Nanobody variants against a CheY family response regulator

The target is the chemotaxis signal relay system CheY family response regulator from Gammaproteobacteria, and the binder is a nanobody.

Target sequence: MKKRILLVEDNLATQSQLIEILQALGYSPATANDGLGGLNLALNKRFDLIITDHKMPLMDGLVLARNLREDSFYKNVPIVLLTTDDYSLVAARAEKLNINTVLAKPLNKGDLAAALNDYAEQDIA
Starting nanobody, the first working design: QVQLQESGGGLVQAGGSLRLSCAGSGRTFRISIMAWFRQAPGKEREFVSSIFLKDDTPVYRDSVKGRFTIARDNAANAVYLQMNSLKPEDTAVYYCAATNRETGSYYWGQGTQVTVSS

The predicted pose of the binder on its target:
Amino acid sequence: MKKRILLVEDNLATQSQLIEILQALGYSPATANDGLGGLNLALNKRFDLIITDHKMPLMDGLVLARNLREDSFYKNVPIVLLTTDDYSLVAARAEKLNINTVLAKPLNKGDLAAALNDYAEQDIA
Amino acid sequence: QVQLQESGGGLVQAGGSLRLSCAGSGRTFRISIMAWFRQAPGKEREFVSSIFLKDDTPVYRDSVKGRFTIARDNAANAVYLQMNSLKPEDTAVYYCAATNRETGSYYWGQGTQVTVSS
């Protein structure tokens, strides 16, 4: 089953690593380098899962998530937030935005694969 | 190309109001989102508000929600930002931006200064 994934990450090295992990798991993500670019793609192309870095220039991942939740299509689409910040503080803000998955950076393939498996059974064609 | 022209900036006392406008010209059918960003001296440019031109859905930075209103002009690829209850921390250069629908890349205006004195 081909899940449409949007990856929003401003660091090119990290973006490349995440693309490789996602490709190894059978996905071909669309990419954006900041929150507003990500929002533009999400609103114009429709995705089943959003993976976003927390801190990015211009528009960060929490602002992106809030923008997405204002759109009826993205009200319940899974959002995975990647962060280096204090997990407990980010988790509280993420919960308000219906972000169920917050992953600590640096990531490994296992962490991302586990998060994606949580959403695999929800994927309806 | 798309060109963006801001207007409406100025000096105002705390608690006051300003209305910024941004008009797009050129190949405006390529624009998907119009947005306002701001940059205070010594700080990075930050998101303030956006509006999706297809359905006029607005979004706001938490610190301005309830005080600022973004809305679309009826007849054009133009938006305004009504800024009420202004605070000194709202002092910044405000930039209009628009996204290219296909790529998500930006078109930027030149910026307009907003200064809020206490």

The structures and outcomes below are a prediction model's reading of the interface, not laboratory results. Residues are numbered sequentially along each chain.

1. The first variant carried the mutation S32->D in CDR1, and it is expected to be a weaker binder than the working design. S32 had hydrogen-bonded to target N40 and N44. D32 lost both bonds and made only slight contact with target L43. In CDR3, T99 also lost its hydrogen bond to N40 and its packing there, and the backbone of N100 let go of the same residue. A likely reason is that a negative charge is a poor replacement for a small neutral hydroxyl beside the nonpolar L43. S32 stayed.

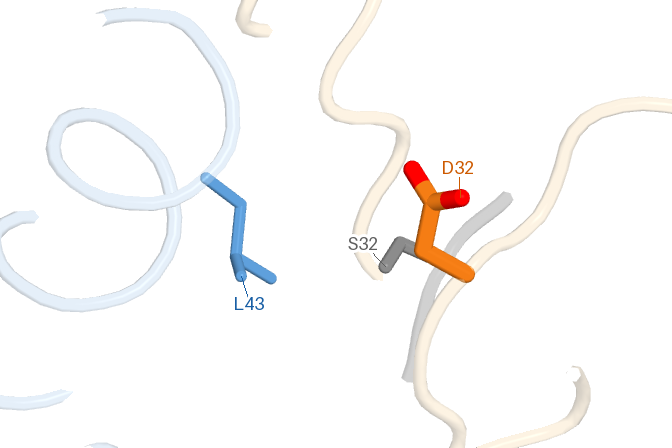
S32->D in the binder near target L43, with the old side chain in gray, the new one in orange and the target in blue. In every panel, a dashed line is a polar contact in that particular model; the text goes by what most predictions agree on, which may be fewer bonds.

2. The next variant changed F52, in CDR2, to tyrosine: F52->Y. It is expected to bind about as well as the working design. F52 had packed against target L43. Y52 kept that packing and added hydrogen bonds to the backbone of L43 and to N44. Both side chains are aromatic, which probably explains why the contact survived, but the extra bonds brought no predicted gain. The working design kept F52.

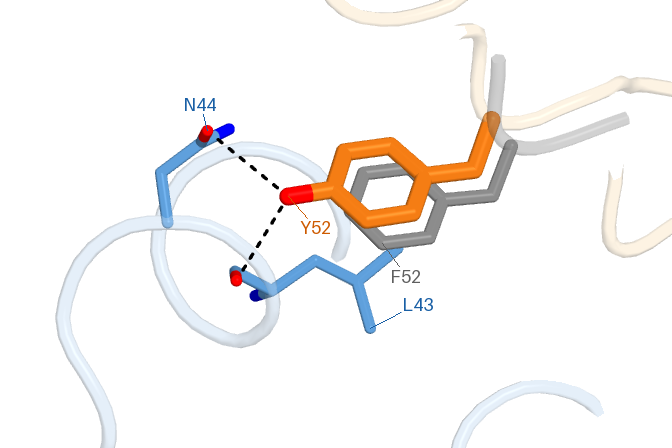
F52->Y in the binder, with target residues L43 and N44.

3. T99->V altered CDR3 at a residue that packed on target L36 and N40 and also hydrogen-bonded to N40. The variant is expected to be a much weaker binder. The prediction no longer placed the nanobody with any confidence, so the contacts of V99 cannot be read reliably. Valine is close to threonine in size but has no hydroxyl, so the lost hydrogen bond may have mattered in this design. That alone does not show why the whole arrangement became uncertain. T99 was retained.

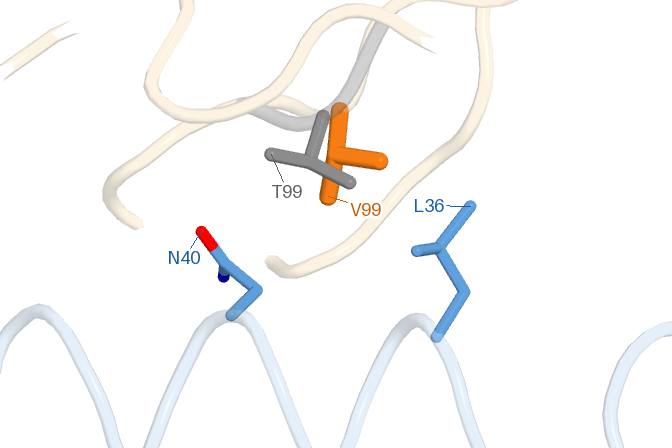
T99->V in the binder, with target residues L36 and N40.

4. F52->M returned to the CDR2 position that packs on target L43. This variant is expected to be a much weaker binder than the working design. M52 still packed on L43, so the direct contact does not account for so large a drop. Elsewhere, the backbone of R101 lost its hydrogen bond to N40, and Y106 no longer packed on L58. Methionine is nonpolar but lacks an aromatic ring, and that loss may have contributed. F52 remained in place.

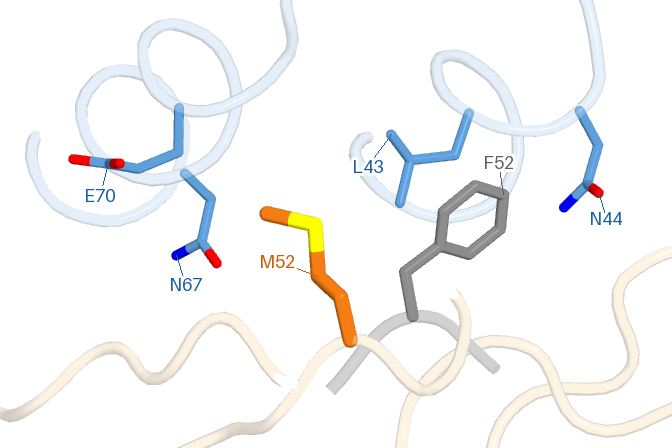
F52->M in the binder, with target residues L43, N44, N67 and E70.

5. Two mutations were made together here, I33->L in CDR1 and K54->R in CDR2, and the variant is expected to be a weaker binder. I33 had packed on target L36, L39 and N40, whereas L33 kept only L39. R54 gained a hydrogen bond to N44, where K54 had made no steady contact. Y106 also gained a bond to the backbone of G37, but the backbone bonds from F47 to L58 and from R101 to N40 were lost. Leucine is branched differently from isoleucine and may fit this nonpolar patch less well, though the pair does not show which mutation did the harm. Neither was kept.

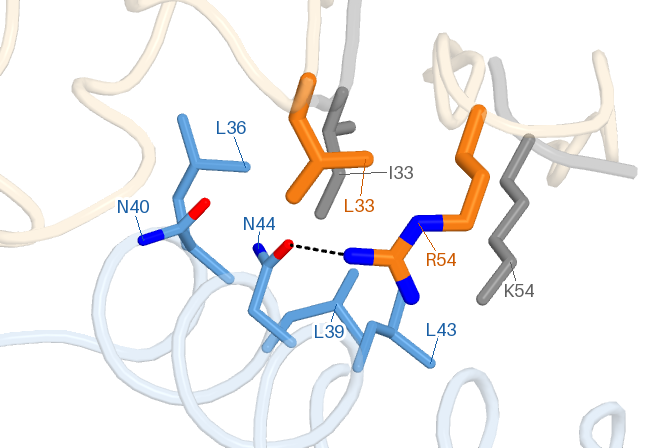
I33->L and K54->R in the binder, with target residues L36, L39, N40, L43 and N44.

6. V59->Q changed a CDR2 residue that packed on target N67. It is expected to be a much weaker binder. The model gave no trustworthy placement for this variant, so no replacement contact can be claimed for Q59. Glutamine is longer and more polar than valine, and a plausible reading is that it does not suit the space the compact side chain had filled. V59 was left as it was.

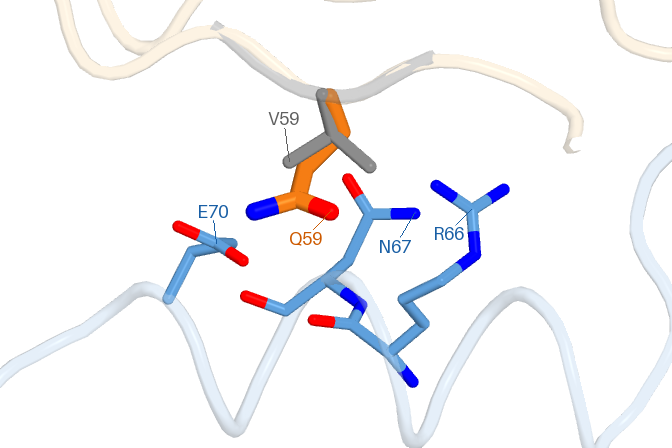
V59->Q in the binder, with target residues R66, N67 and E70.

7. With S50->N, another CDR2 mutation, the variant is expected to be a stronger binder than the working design. S50 had touched target L39 only lightly, while N50 hydrogen-bonded to N67. F52 now packed on N67 and E70 as well, and I33 exchanged its contact with L36 for one with L43. These changes came despite the loss of both S32 hydrogen bonds, to N40 and N44. Asparagine's longer polar side chain probably lets it reach a polar partner that serine did not. N50 was carried forward, making this the new working design.

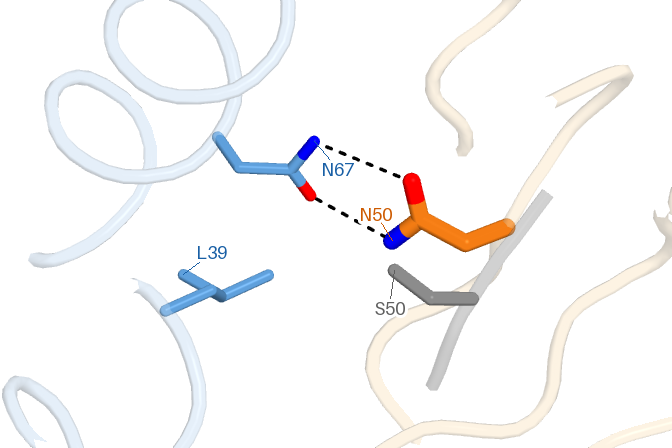
S50->N in the binder, with target residues L39 and N67.

8. F52->N was tried on the design carrying N50, and the variant is expected to be a weaker binder. F52 had been packing on target N67 and E70. N52 made only a faint contact with N40, and the nanobody settled into a different pose. Asparagine is smaller than phenylalanine and has no aromatic surface, which may be why the packing was not replaced. The working design retained F52.

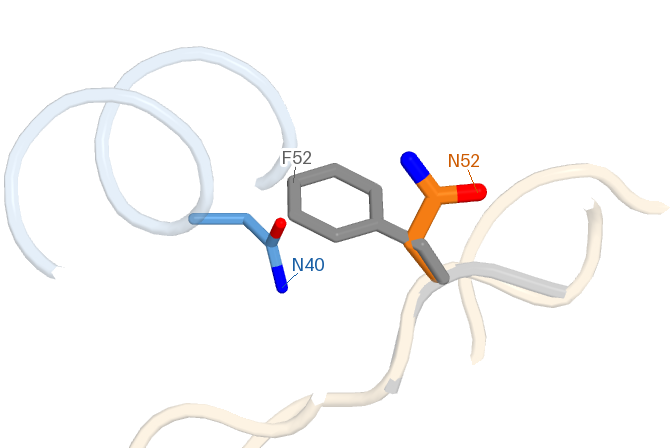
F52->N in the binder near target N40.

9. In CDR3, Y106->E replaced an aromatic side chain with a negatively charged one. The variant is expected to be roughly equal to the working design. Y106 had packed on target L36 and hydrogen-bonded to the backbone of G37, and E106 did both as well. It also brought its charge close to D34, which is negative too. The preserved contacts may have offset that repulsion. Y106 was kept.

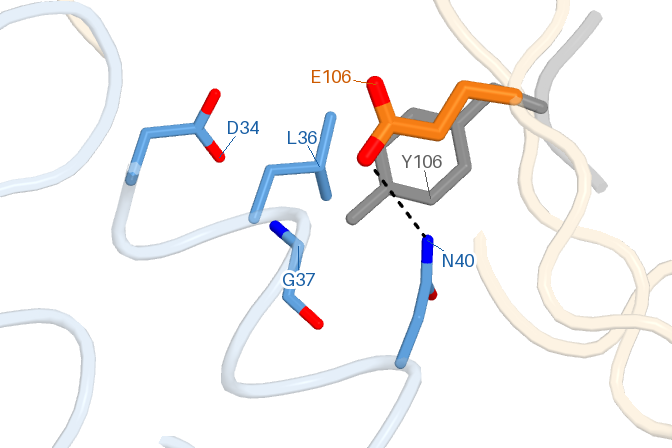
Y106->E in the binder, with target residues D34, L36, G37 and N40.

10. The next variant combined N50->S in CDR2 with E102->R in CDR3, and it is expected to be a weaker binder. S50 lost the hydrogen bond to target N67 and returned to a light touch on L39. F52 gave up N67 and E70, although S32 regained its bonds to N40 and N44 and I33 its packing on L36. At position 102, a slight contact with N44 became a slight one with L41. The earlier S50->N comparison tested position 50 alone and also favored asparagine, so the loss of N50 is a likely cause. The share due to R102 is unknown. Neither mutation was adopted.

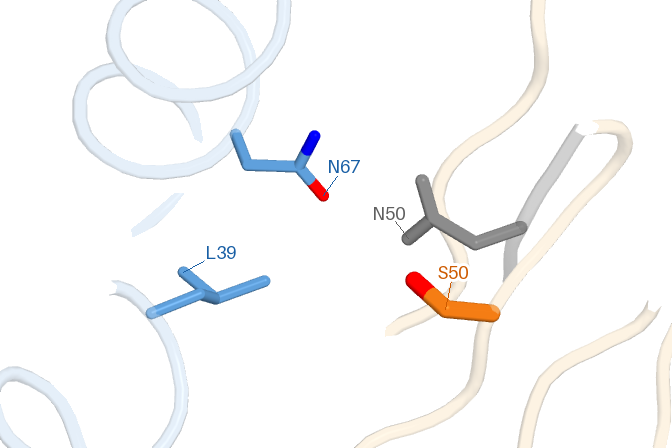
N50->S in the binder, with target residues L39 and N67.

11. F52->Q in CDR2 was paired with R101->S in CDR3, and the variant is expected to perform about the same as the working design. F52 had packed on target N67 and E70, while Q52 packed on N40. R101 had lightly touched L43 and N44, and S101 lightly touched N33 and D34. The nanobody also took a different pose, so this is not a simple exchange of side chains on one surface. The contacts do not explain why the outcome held level, and neither mutation can be judged separately. Both original residues stayed.

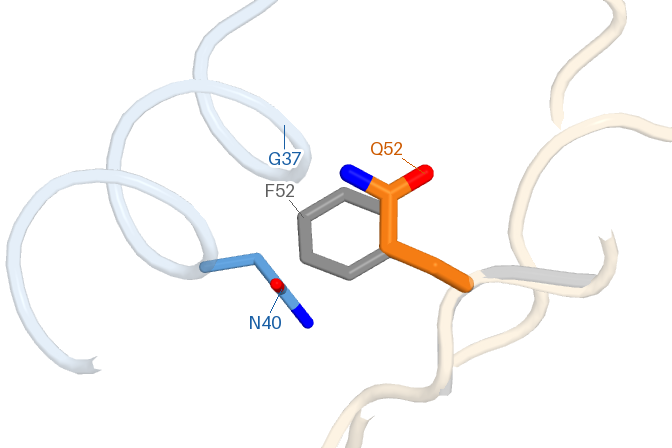
F52->Q in the binder, with target residues G37 and N40.

12. I33->L in CDR1 and N50->S in CDR2 were then combined, giving a variant expected to be a much weaker binder. I33 had packed on target L39 and L43, and L33 packed on L39 and N40. S50 made no steady contact in place of N50's hydrogen bond to N67. F52 lost E70 but gained L43, and a salt bridge between D62 and target R93 disappeared. S32 recovered its bonds to N40 and N44, yet this did not rescue the prediction. Losing the reach of asparagine probably contributed, but the effect of L33 is not isolated. The working design kept I33 and N50.

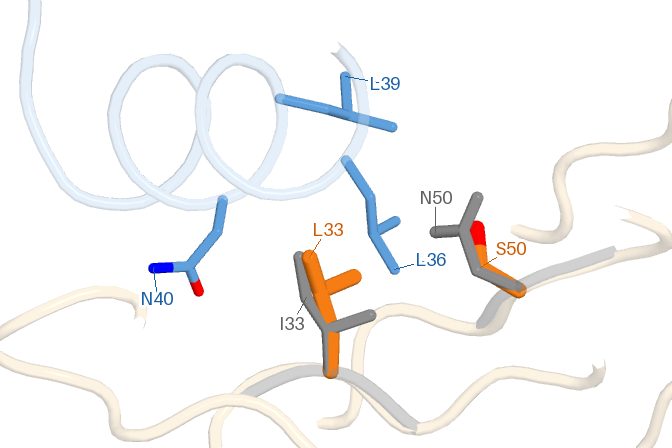
I33->L and N50->S in the binder, with target residues L36, L39 and N40.

13. Two CDR3 mutations, N100->D and G104->N, were introduced together, and the variant is expected to be a stronger binder. N100 had made only slight contact with target N40, whereas the backbone of D100 hydrogen-bonded to it. At 104, glycine's backbone bond to N40 was replaced by a bond from asparagine to N40, another to the backbone of L41, and packing on L41. Glycine has no side chain to offer, so N104 plausibly adds useful contact, though the credit cannot be divided between the two. The salt bridge from D62 to R93 was lost. Both mutations were carried forward into a new working design.

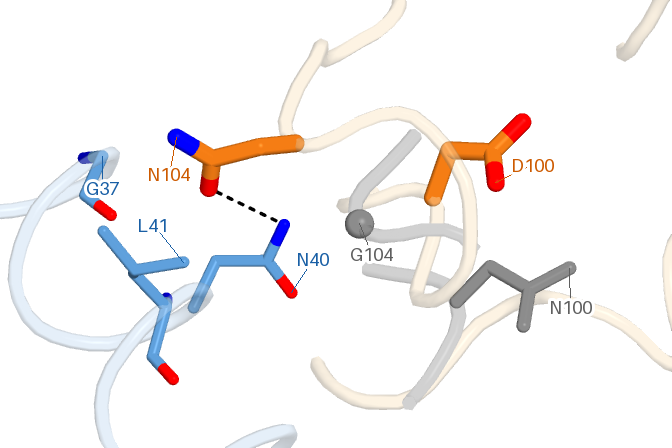
N100->D and G104->N in the binder, with target residues G37, N40 and L41.

14. T99->F put a large aromatic side chain into CDR3, and the variant is expected to be a much weaker binder. T99 had packed on target L36 and N40 and hydrogen-bonded to N40. F99 kept only the packing on N40. I33 lost L43, the backbone of Y60 lost its bond to R66, and D62 exchanged its salt bridge with R66 for one with R93. The bulk of phenylalanine may have disturbed the close fit around this position. T99 was retained.

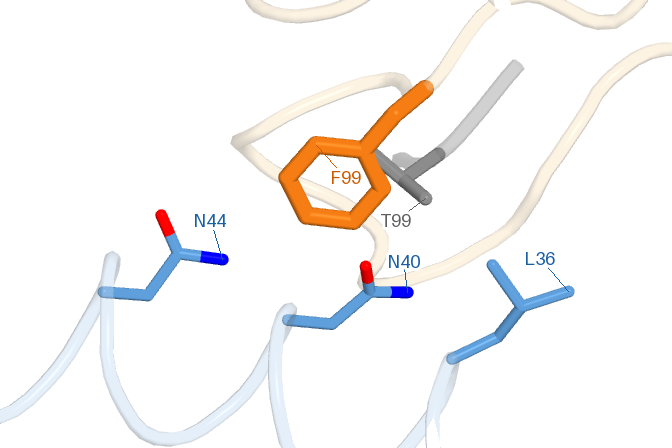
T99->F in the binder, with target residues L36, N40 and N44.

15. T99->V was tested again, now alongside N50, D100 and N104. This time the variant is expected to be about as good a binder as the working design. V99 still packed on target L36 and N40 but lacked threonine's hydrogen bond to N40. S32 gained a bond to N44, I33 gained packing on N40, and Y106 gained a bond to the backbone of G37 while losing its packing on L36. The R101 backbone bond to N44 was also lost. Valine's similar size probably preserved the local packing. The working design still kept T99.

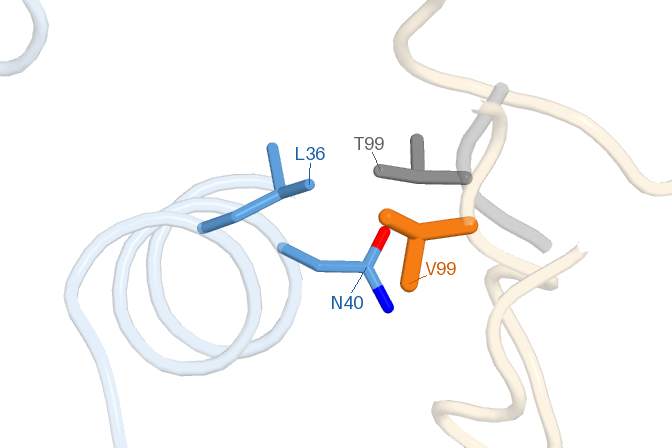
T99->V in the later working design, with target residues L36 and N40.

16. N50->K replaced the CDR2 asparagine that hydrogen-bonded to target N67, and the variant is expected to be a much weaker binder. The predicted placement was too uncertain to assign K50 a dependable contact. Lysine is longer than asparagine and positively charged, so it may not fit where the neutral side chain did. N50 remained.

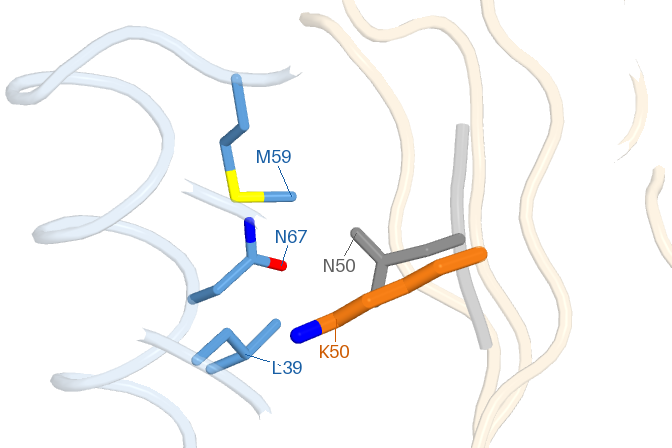
N50->K in the binder, with target residues L39, M59 and N67.

17. F29->D changed a CDR1 residue that had no steady contact with the target, and the variant is expected to be a stronger binder. D29 made no steady contact either. Around it, S32 gained a hydrogen bond to target N44, I33 gained packing on N40, and F52 gained packing on L39, while the backbone of R101 lost its bond to N44. The benefit may be indirect, but the contacts do not show how D29 would produce it. D29 was carried forward.

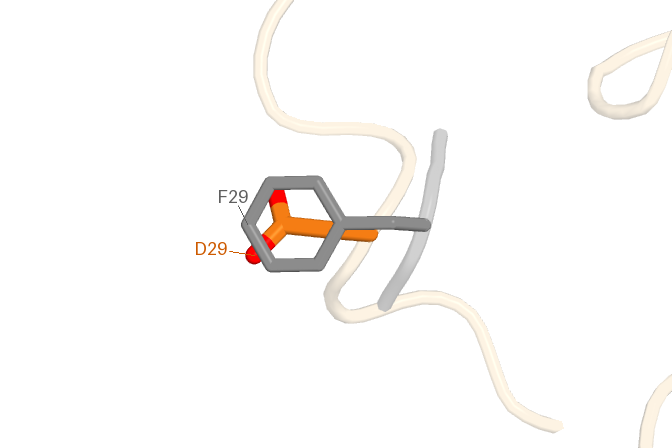
F29->D in the binder, with no target residue close enough to be drawn.

The overall best design therefore carries F29->D, S50->N, N100->D and G104->N, and it is expected to be a much stronger binder than the starting nanobody.

Final nanobody: QVQLQESGGGLVQAGGSLRLSCAGSGRTDRISIMAWFRQAPGKEREFVSNIFLKDDTPVYRDSVKGRFTIARDNAANAVYLQMNSLKPEDTAVYYCAATDRETNSYYWGQGTQVTVSS

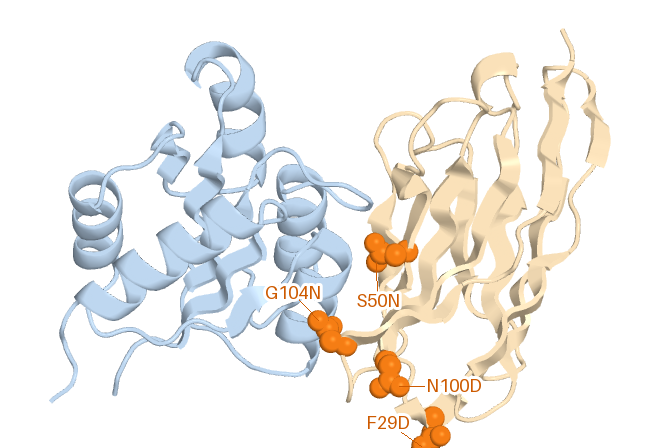
The whole final complex, with the target in pale blue, the binder in pale orange and the side chains that differ from the start as orange spheres.

The predictions favor a binder that combines nonpolar packing with well-placed polar contacts on this target. In the final model, I33 packs on target L39, N40 and L43, while F37, R45, Y106 and W108 gather around L58. F47 bonds to L58 through its backbone and packs on M59 and V63. The framework residues in this group were never varied, so their importance is inferred from contacts alone.

In CDR2, position 50 favors asparagine, which reaches N67; serine was predicted to be weaker and lysine much weaker. Position 52 suits an aromatic side chain, with phenylalanine and tyrosine nearly level. Methionine and asparagine fared worse there, while glutamine held level only alongside R101->S and in another pose. Position 59 favors compact, nonpolar valine over glutamine. The charged pairs K54 with D71 and D62 with R66 are worth preserving as modelled contacts, though neither was tested alone.

Around target N40 and N44, S32 is a better choice than aspartate. Position 99 needs a modest side chain: threonine is the safer option, valine's result depended on the rest of the design, and phenylalanine was much weaker. D100 and N104 are favored as a pair, with their separate contributions unresolved. Y106 tolerated glutamate, so its aromatic ring does not appear essential, but adding negative charge near D34 offered no predicted advantage.

Leucine at position 33 appeared only in weaker double variants, which is a reason for caution rather than proof against it. D29 is favored without a clear contact-based reason. The main things to avoid are excess bulk at 99, a charged side chain at 32 or 50, and the loss of the contacts with N67.